Designing a Minibinder Against FliJ

The target is FliJ, a helical protein of the bacterial flagellar export apparatus, here from Pseudomonadota. Its site lies along two helices, where aromatic residues such as Phe45, Tyr49 and Phe72 sit among charged ones such as Lys52, Asp65, Asp71 and Arg75 in the sequence given here.

Target sequence: MPKPFSLQPLLHLAQQKNDAALKNLGKLNKQQQSAQDKLAMLQQFRRDYQEKFQDAARGGMAPIDLRNFQDFIYRLDQAIEQQQRVIEHATDSVNSGRVELKDARRKMQSFDTLAQRHIEAEKKREAKAEQKMQDEYSGRFAAQKTAEKNDDESEPHIRSES

Starting binder: DSEKEIKDLKSMAERAIYFFSRYLKSQPENGSDGEKRRIKKAFLRTLKAAKVVLEVLVDSEEKKRR

Here is the predicted structure of the unmutated complex.
Amino acid sequence: MPKPFSLQPLLHLAQQKNDAALKNLGKLNKQQQSAQDKLAMLQQFRRDYQEKFQDAARGGMAPIDLRNFQDFIYRLDQAIEQQQRVIEHATDSVNSGRVELKDARRKMQSFDTLAQRHIEAEKKREAKAEQKMQDEYSGRFAAQKTAEKNDDESEPHIRSES
Amino acid sequence: DSEKEIKDLKSMAERAIYFFSRYLKSQPENGSDGEKRRIKKAFLRTLKAAKVVLEVLVDSEEKKRR
């Protein structure tokens, strides 16, 4: 009759925390990748706009058009700098999520080790109890033979029930 | 003043779209089909760029209010 693993609820809780940390890390990785993709797009726009500006300037530009282009390039550079800060924050969040996952895995592995030790201890207890039962059965059989030699019990076919 | 900055960003985006619309319309019509596709793609990327710049900078200005 094996005893239940008394720490099973804590193992389940540790597994739930590990699953939550893994799911959260996946979300943070996706957010970081999306932010990096946006930066790459802004940088490609910056290159494309510089080339198009140079082409337009060779063809002659009104002073107002030149000013408007320079203003847009300035704002594009501001957006690039801001997006770099967004990526730094997202990277810090990913790093924190990795630490949380690592800690959750350590706890889960600790409870897995305890669960394995419990299983092994219950197997030893069951094996010892089974051997003790076999030893008592053999001794009881020998004692019953001695009682049958000495006198005839009134019991025709019956033993104490099990 | 964050409201003035957001208004200036919107005006910048409108001017960039107008400028590149004029620039793309001034390209020769006699270009190859490949060149026409590249010009159309460049215009669509200009619209996307202006939208993304607005999103990034407006979000940044709104965070300063908080």

The 66-residue binder meets the site with two helices. The first runs past the target's Arg75, Phe72 and Asp65, and the second past its Tyr49, Phe45 and Ala79. Each trial makes substitutions in the running best, initially this starting design. All structures and binding effects are computed estimates that only experiments could confirm.

1. With F19W, A42D and T46M in place, the binder is predicted to outbind the starting design. In the first helix, Trp19 keeps the target's Met61 and Asp65 as neighbours and trades Phe69 for Tyr49. In the second, Asp42 forms a salt bridge with target Lys52, which alanine only grazed, and Met46 lies against target Phe45 where threonine met Tyr49. Both the larger nonpolar surfaces and the charge pairing may contribute. All three substitutions are carried forward.

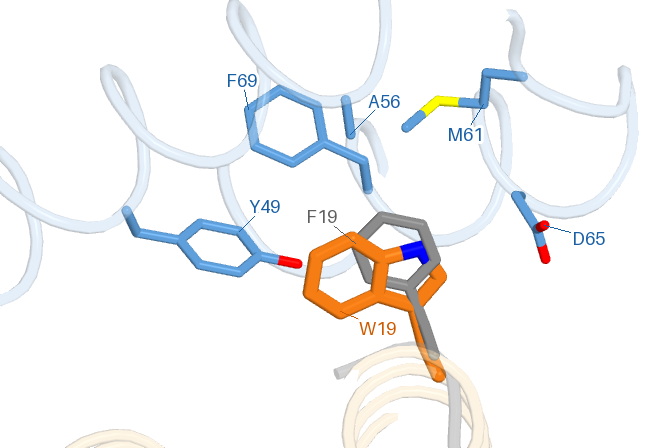
F19W near target Tyr49, Met61, Asp65 and Phe69, with the old side chain gray, the new one orange and target residues blue. Dashes in these pictures mark polar contacts in a single prediction; some don't hold up in repeat predictions, and the text doesn't count them.

2. M12S with A49S is a probable improvement in the prediction. Met12 in the first helix rested against the target's Phe72 and Arg75, whereas the small serine hydrogen-bonds to its Asp71. Ser49 stays against target Phe45. Elsewhere, binder Ala13 and Val53 reach target Phe72, and binder Tyr23 hydrogen-bonds to target Asp55, suggesting that the helices settle differently without the methionine. Both serines are kept.

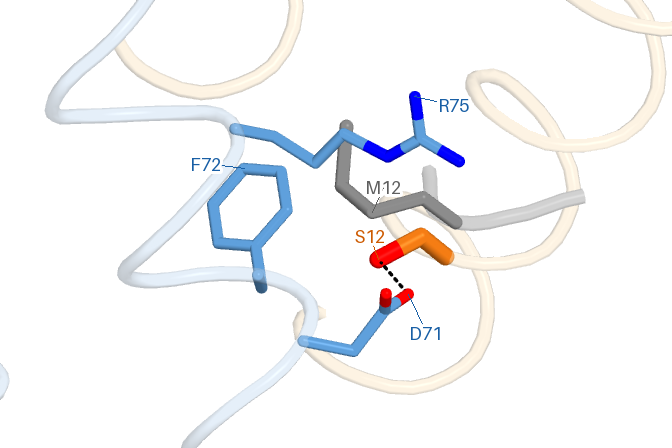
M12S beside target Asp71, Phe72 and Arg75.

3. S49L, V56Q, S60T and K63T together are expected to weaken binding greatly. No reliable bound arrangement emerges, so only the old contacts of these second-helix positions offer clues. Leucine may crowd the target's Phe45, and glutamine puts a polar group where Val56 met its Ala79 and Gln82. Ser60 also lay against that glutamine, while Lys63 had no lasting partner. The set is discarded.

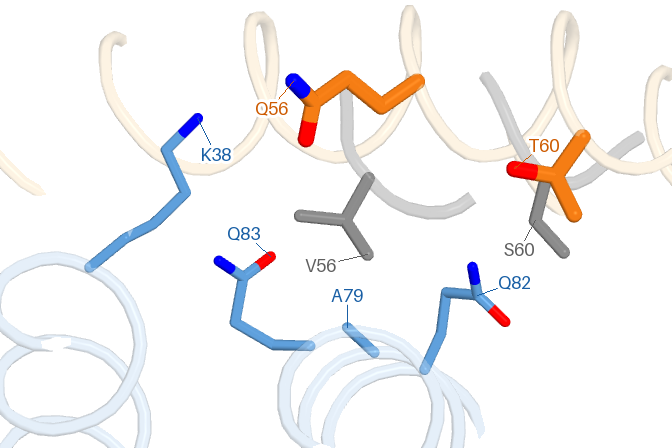
V56Q and S60T laid onto the earlier pose, near target Lys38, Ala79, Gln82 and Gln83.

4. Binding is modelled for L9D with W19M, and the pair hurts it badly. Asp9 replaces a nonpolar contact with target Arg75 by a salt bridge, but binder Glu5 loses its own bridge to that arginine. Met19 retains the target's Tyr49 and Asp65 and picks up Phe69, while giving up Phe53 and Ala56. A flexible chain plausibly covers this patch less well than a broad indole ring. Neither substitution is kept.

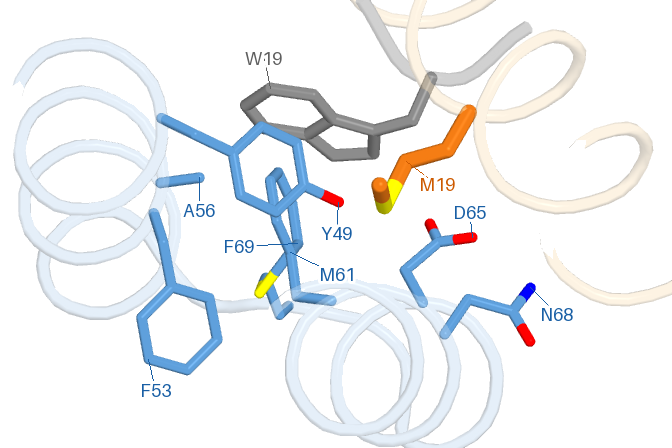
W19M among target Tyr49, Phe53, Ala56, Asp65 and Phe69.

5. With E5G and L57E in place, the binder is predicted to fall far short of the running best. Its position on the target becomes uncertain. Glycine removes the salt bridge from Glu5 to target Arg75 and tends to loosen helices. Glutamate brings a charge to where Leu57 nestled against the target's Arg75, Gln78 and Ala79, and shielding that charge from water may be costly. Both are dropped.

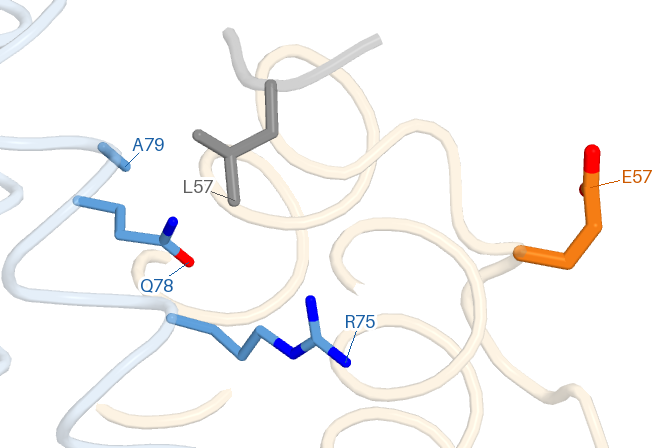
L57E laid onto the earlier pose, beside target Arg75, Gln78 and Ala79.

6. S12R with A50E is a probable severe impairment, as computed. The variant cannot be placed with confidence. Ser12 had hydrogen-bonded to target Asp71, and Ala50 in the second helix had just brushed target Phe72. Both replacements are long and charged, and there may be too little room for them near that aromatic ring. The running best stands.

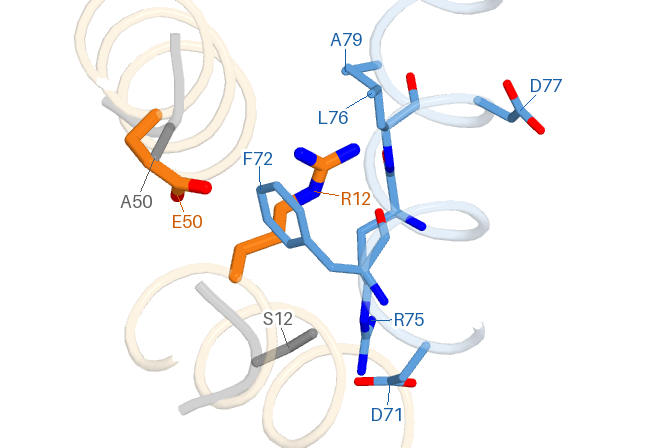
S12R and A50E laid onto the earlier pose, near target Asp71, Phe72 and Arg75.

7. S12A, W19F and S49A are expected to weaken binding sharply. Ala12 lacks the hydroxyl that bonded to target Asp71. Phe19 meets the target's Met61 and Asp65 but misses Tyr49, Phe53 and Ala56, which tryptophan covered. Ala49 touches target Phe45 just as serine did, so positions 12 and 19 are the likelier causes, though neither is tested alone. The set is rejected.

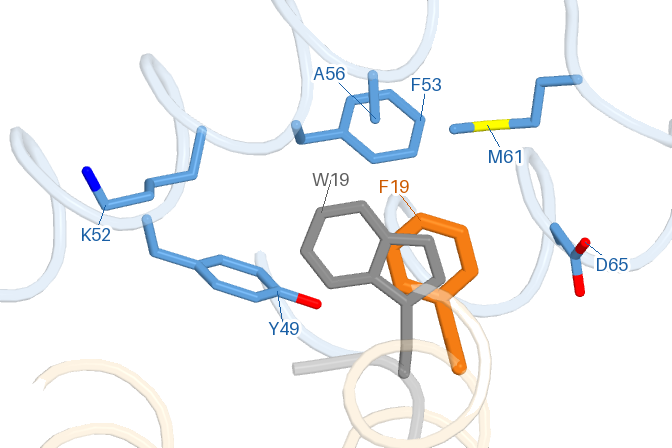
W19F among target Tyr49, Phe53, Ala56, Met61 and Asp65.

8. Binding is modelled for F20L with V56I, and the pair helps it. Phe20 in the first helix lay against the target's Tyr49 and Lys52, while leucine sits against its Phe45 and Tyr49. Binder Met46 now reaches target Asp48 and Lys52. Ile56 extends valine's contact with target Ala79 and Gln82 to Gln83. These modest changes of nonpolar shape may give a closer fit, and both are carried forward.

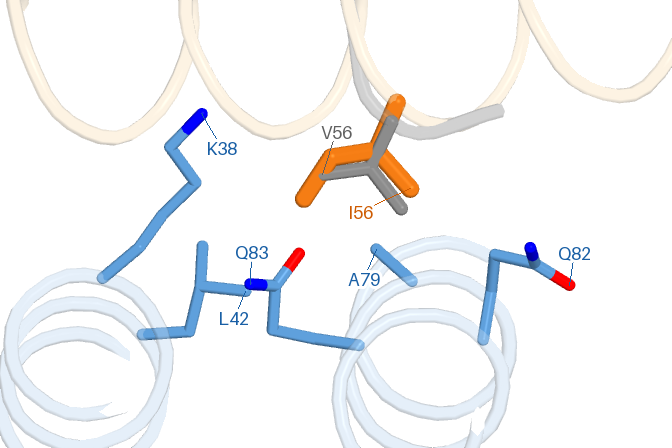
V56I near target Ala79, Gln82 and Gln83.

9. With E5Q and Y23P in place, the binder is predicted to underperform the running best by a wide margin. It binds in a different pose, with Gln5 against the target's Ala79 and Gln82 in place of the salt bridge to Arg75. Tyr23 had covered the target's Lys52, Asp55 and Ala56 and hydrogen-bonded to Asp55. Proline holds none of these and may also distort the first helix. Both are discarded.

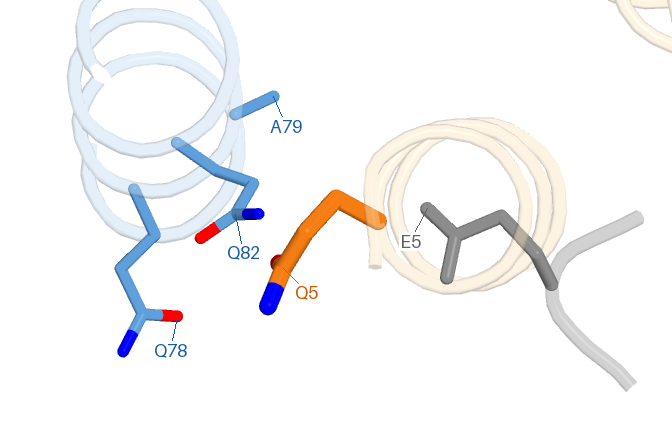
E5Q with the old binder laid onto the new pose, near target Gln78, Ala79 and Gln82.

10. The combination of L9I, L24H, R45Q and S60L is a probable improvement in the model. Leu60, late in the second helix, lies against the target's Ala79 and Gln82, where serine only skimmed Gln82. Ile9 loosens its contact with target Arg75, and neither His24 nor Gln45 has a steady partner. Binder Ala16 and Met46 gain target Tyr49, and binder Val53 gains target Leu42. The added nonpolar surface at position 60 is a plausible but unisolated cause. All four are kept.

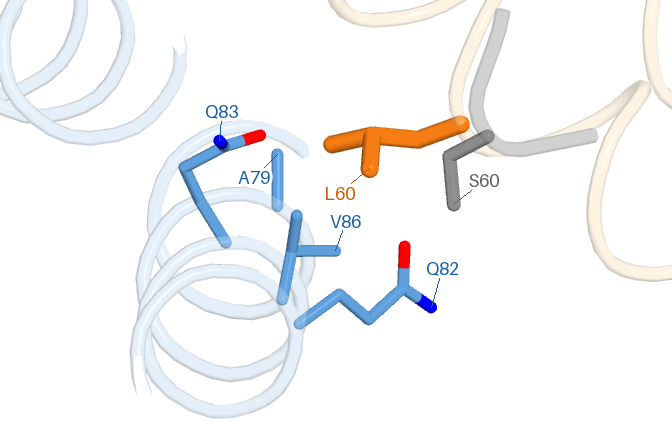
S60L with the old binder laid onto the new pose, near target Ala79, Gln82, Gln83 and Val86.

11. V53K and L57T are expected to weaken binding greatly. No dependable complex is obtained. In the running best, Val53 rests against the target's Leu42 and Phe45, and Leu57 against its Phe72 and Ala79. A charged lysine and a shorter, polar threonine are probably poor partners for this hydrophobic stretch. Valine and leucine stay.

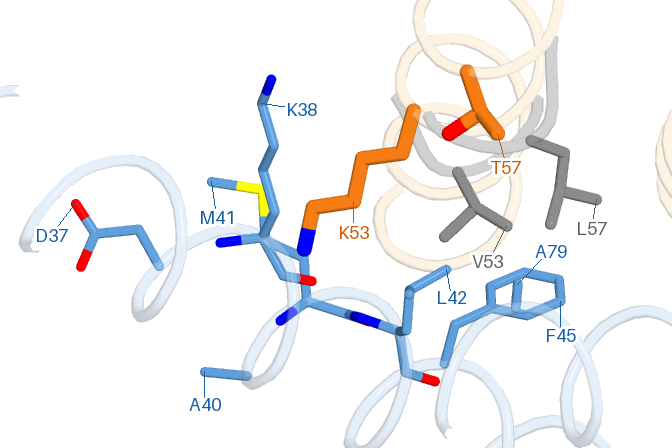
V53K and L57T laid onto the earlier pose, near target Leu42, Phe45 and Ala79.

12. Binding is modelled for D8Y with R22N, which neither helps nor hurts it appreciably. Tyr8, like the aspartate before it, only grazes target Arg75. Asn22 gives up the salt bridge to target Asp65, and binder Tyr23 loses some contact with target Asp55. The bridge seems to contribute little, perhaps because water competes for its charges. The running best is unchanged.

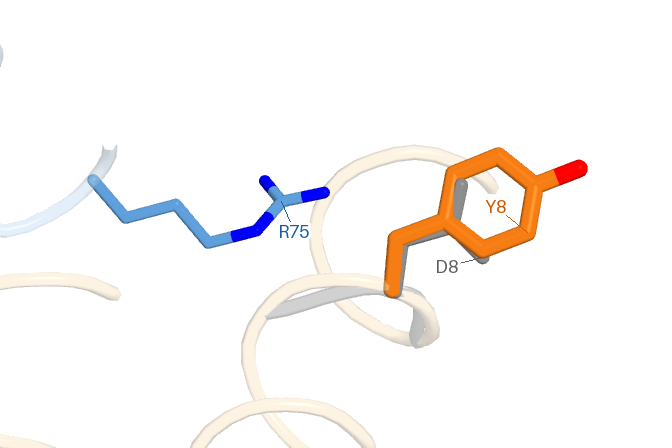
D8Y beside target Arg75.

13. With I9W, R15H, S49M and I56F in place, the binder is predicted to trail the running best badly. Trp9 reaches the target's Phe72 and Arg75, and Met49 its Gln44 and Phe45. However, His15 loses arginine's hydrogen bond to target Asn68 and salt bridge to target Asp71. Ile56, which in the running best now faces the target's Lys38, Met41 and Leu42, gives way to a phenylalanine facing Ala79 and Gln83. The extra bulk apparently does not make up for the lost interactions, and the set is dropped.

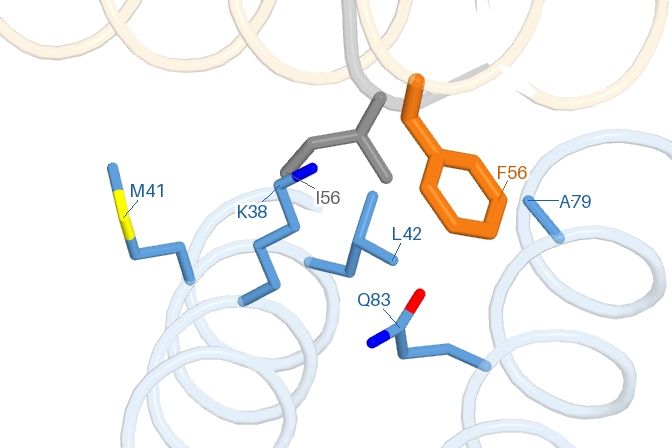
I56F among target Lys38, Met41, Leu42, Ala79 and Gln83.

14. I9F with A16G is, by prediction, a probable major impairment. Phe9 leans more fully on target Arg75. Gly16 makes a backbone hydrogen bond to target Tyr49 but lacks the methyl group that touched both that ring and target Phe72. Binder Arg15, although unchanged, loses its hold on target Asn68 and Asp71. Either the larger ring or the flexible glycine could unsettle the first helix. Neither is kept.

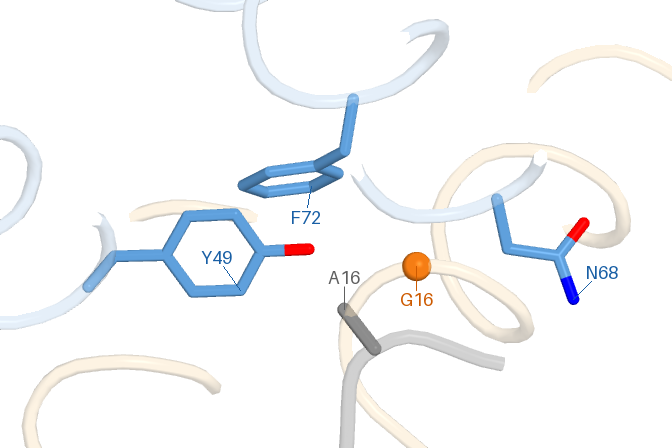
A16G near target Tyr49, Asn68 and Phe72.

15. E5A and R22E are expected to leave binding about as it is. Glu5 by now only brushes target Arg75, so alanine gives up little. Glu22 reverses the charge that paired with target Asp65 and makes no lasting contact. Together with trial 12, this suggests that the salt bridge from position 22 is dispensable. The running best is retained.

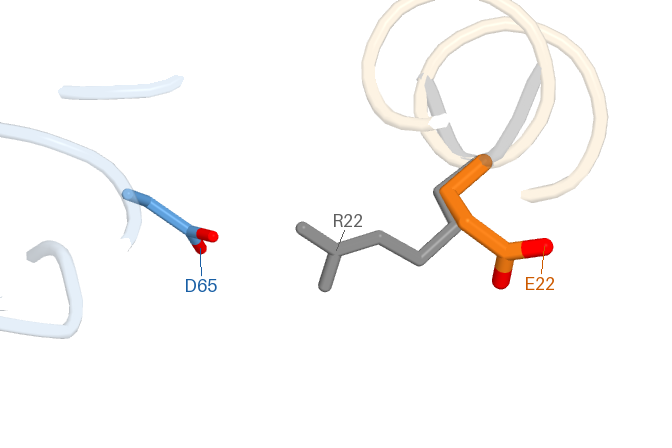
R22E beside target Asp65.

16. Binding is modelled for D42L, A50K and K63Q, which together hurt it. The binder shifts, and Leu42 exchanges a salt bridge with target Lys52 for packing against the target's Phe45, Asp48, Tyr49 and Lys52. Lys50 loses alanine's contact with target Phe45, and Gln63 just reaches target Gln82. Binder Ser12 no longer bonds to target Asp71, and binder Ala16 leaves target Tyr49. The displacement may cost more than leucine gains, and the set is rejected.

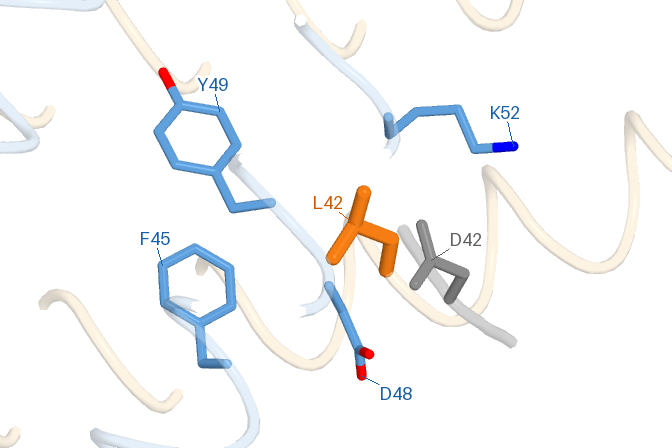
D42L with the old binder laid onto the new pose, near target Phe45, Asp48, Tyr49 and Lys52.

The best design overall comes from trial 10 and combines the substitutions of trials 1, 2, 8 and 10. It is predicted to bind far better than the starting design, with a confidently modelled interface.

Final binder: DSEKEIKDIKSSAERAIYWLSRYHKSQPENGSDGEKRRIKKDFLQMLKSAKVVLEILVDLEEKKRR

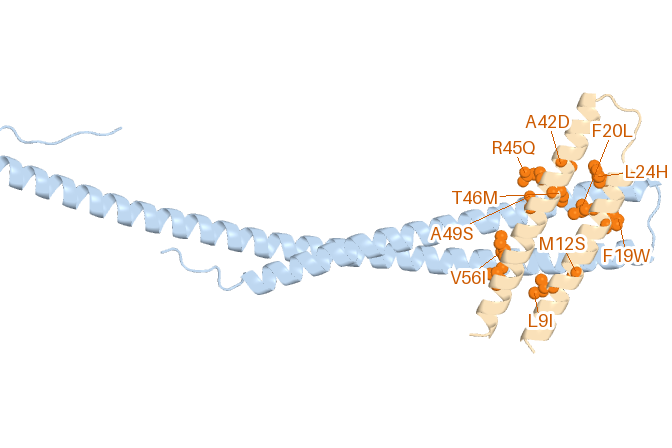
The final complex, with the target pale blue, the binder pale orange and side chains that differ from the start as orange spheres.

The predictions favor a binder that covers the target's hydrophobic strip with well-fitted nonpolar side chains. In the first helix, these are tryptophan at 19 against the target's Tyr49, Phe53 and Ala56, leucine at 20 against its Phe45 and Tyr49, and small alanines at 13 and 16 by its Phe72. In the second, methionine at 46 and aliphatic residues at 53, 56, 57 and 60 span the target's Leu42, Phe45, Phe72 and Ala79.

Around this core, the favored design pairs binder Ser12 and Arg15 with target Asp71, binder Tyr23 with target Asp55, and binder Asp42 with target Lys52. Binder positions 5, 8 and 22 appear tolerant in the final design. Because the substitutions come in groups, the cautions are inferences. The predictions argue against charged or polar residues at binder positions 50, 53, 56 and 57, large side chains at 12 and 49, aromatic rings at 9 and 56, a smaller residue at 19, and glycine or proline in the contacting stretch of the first helix.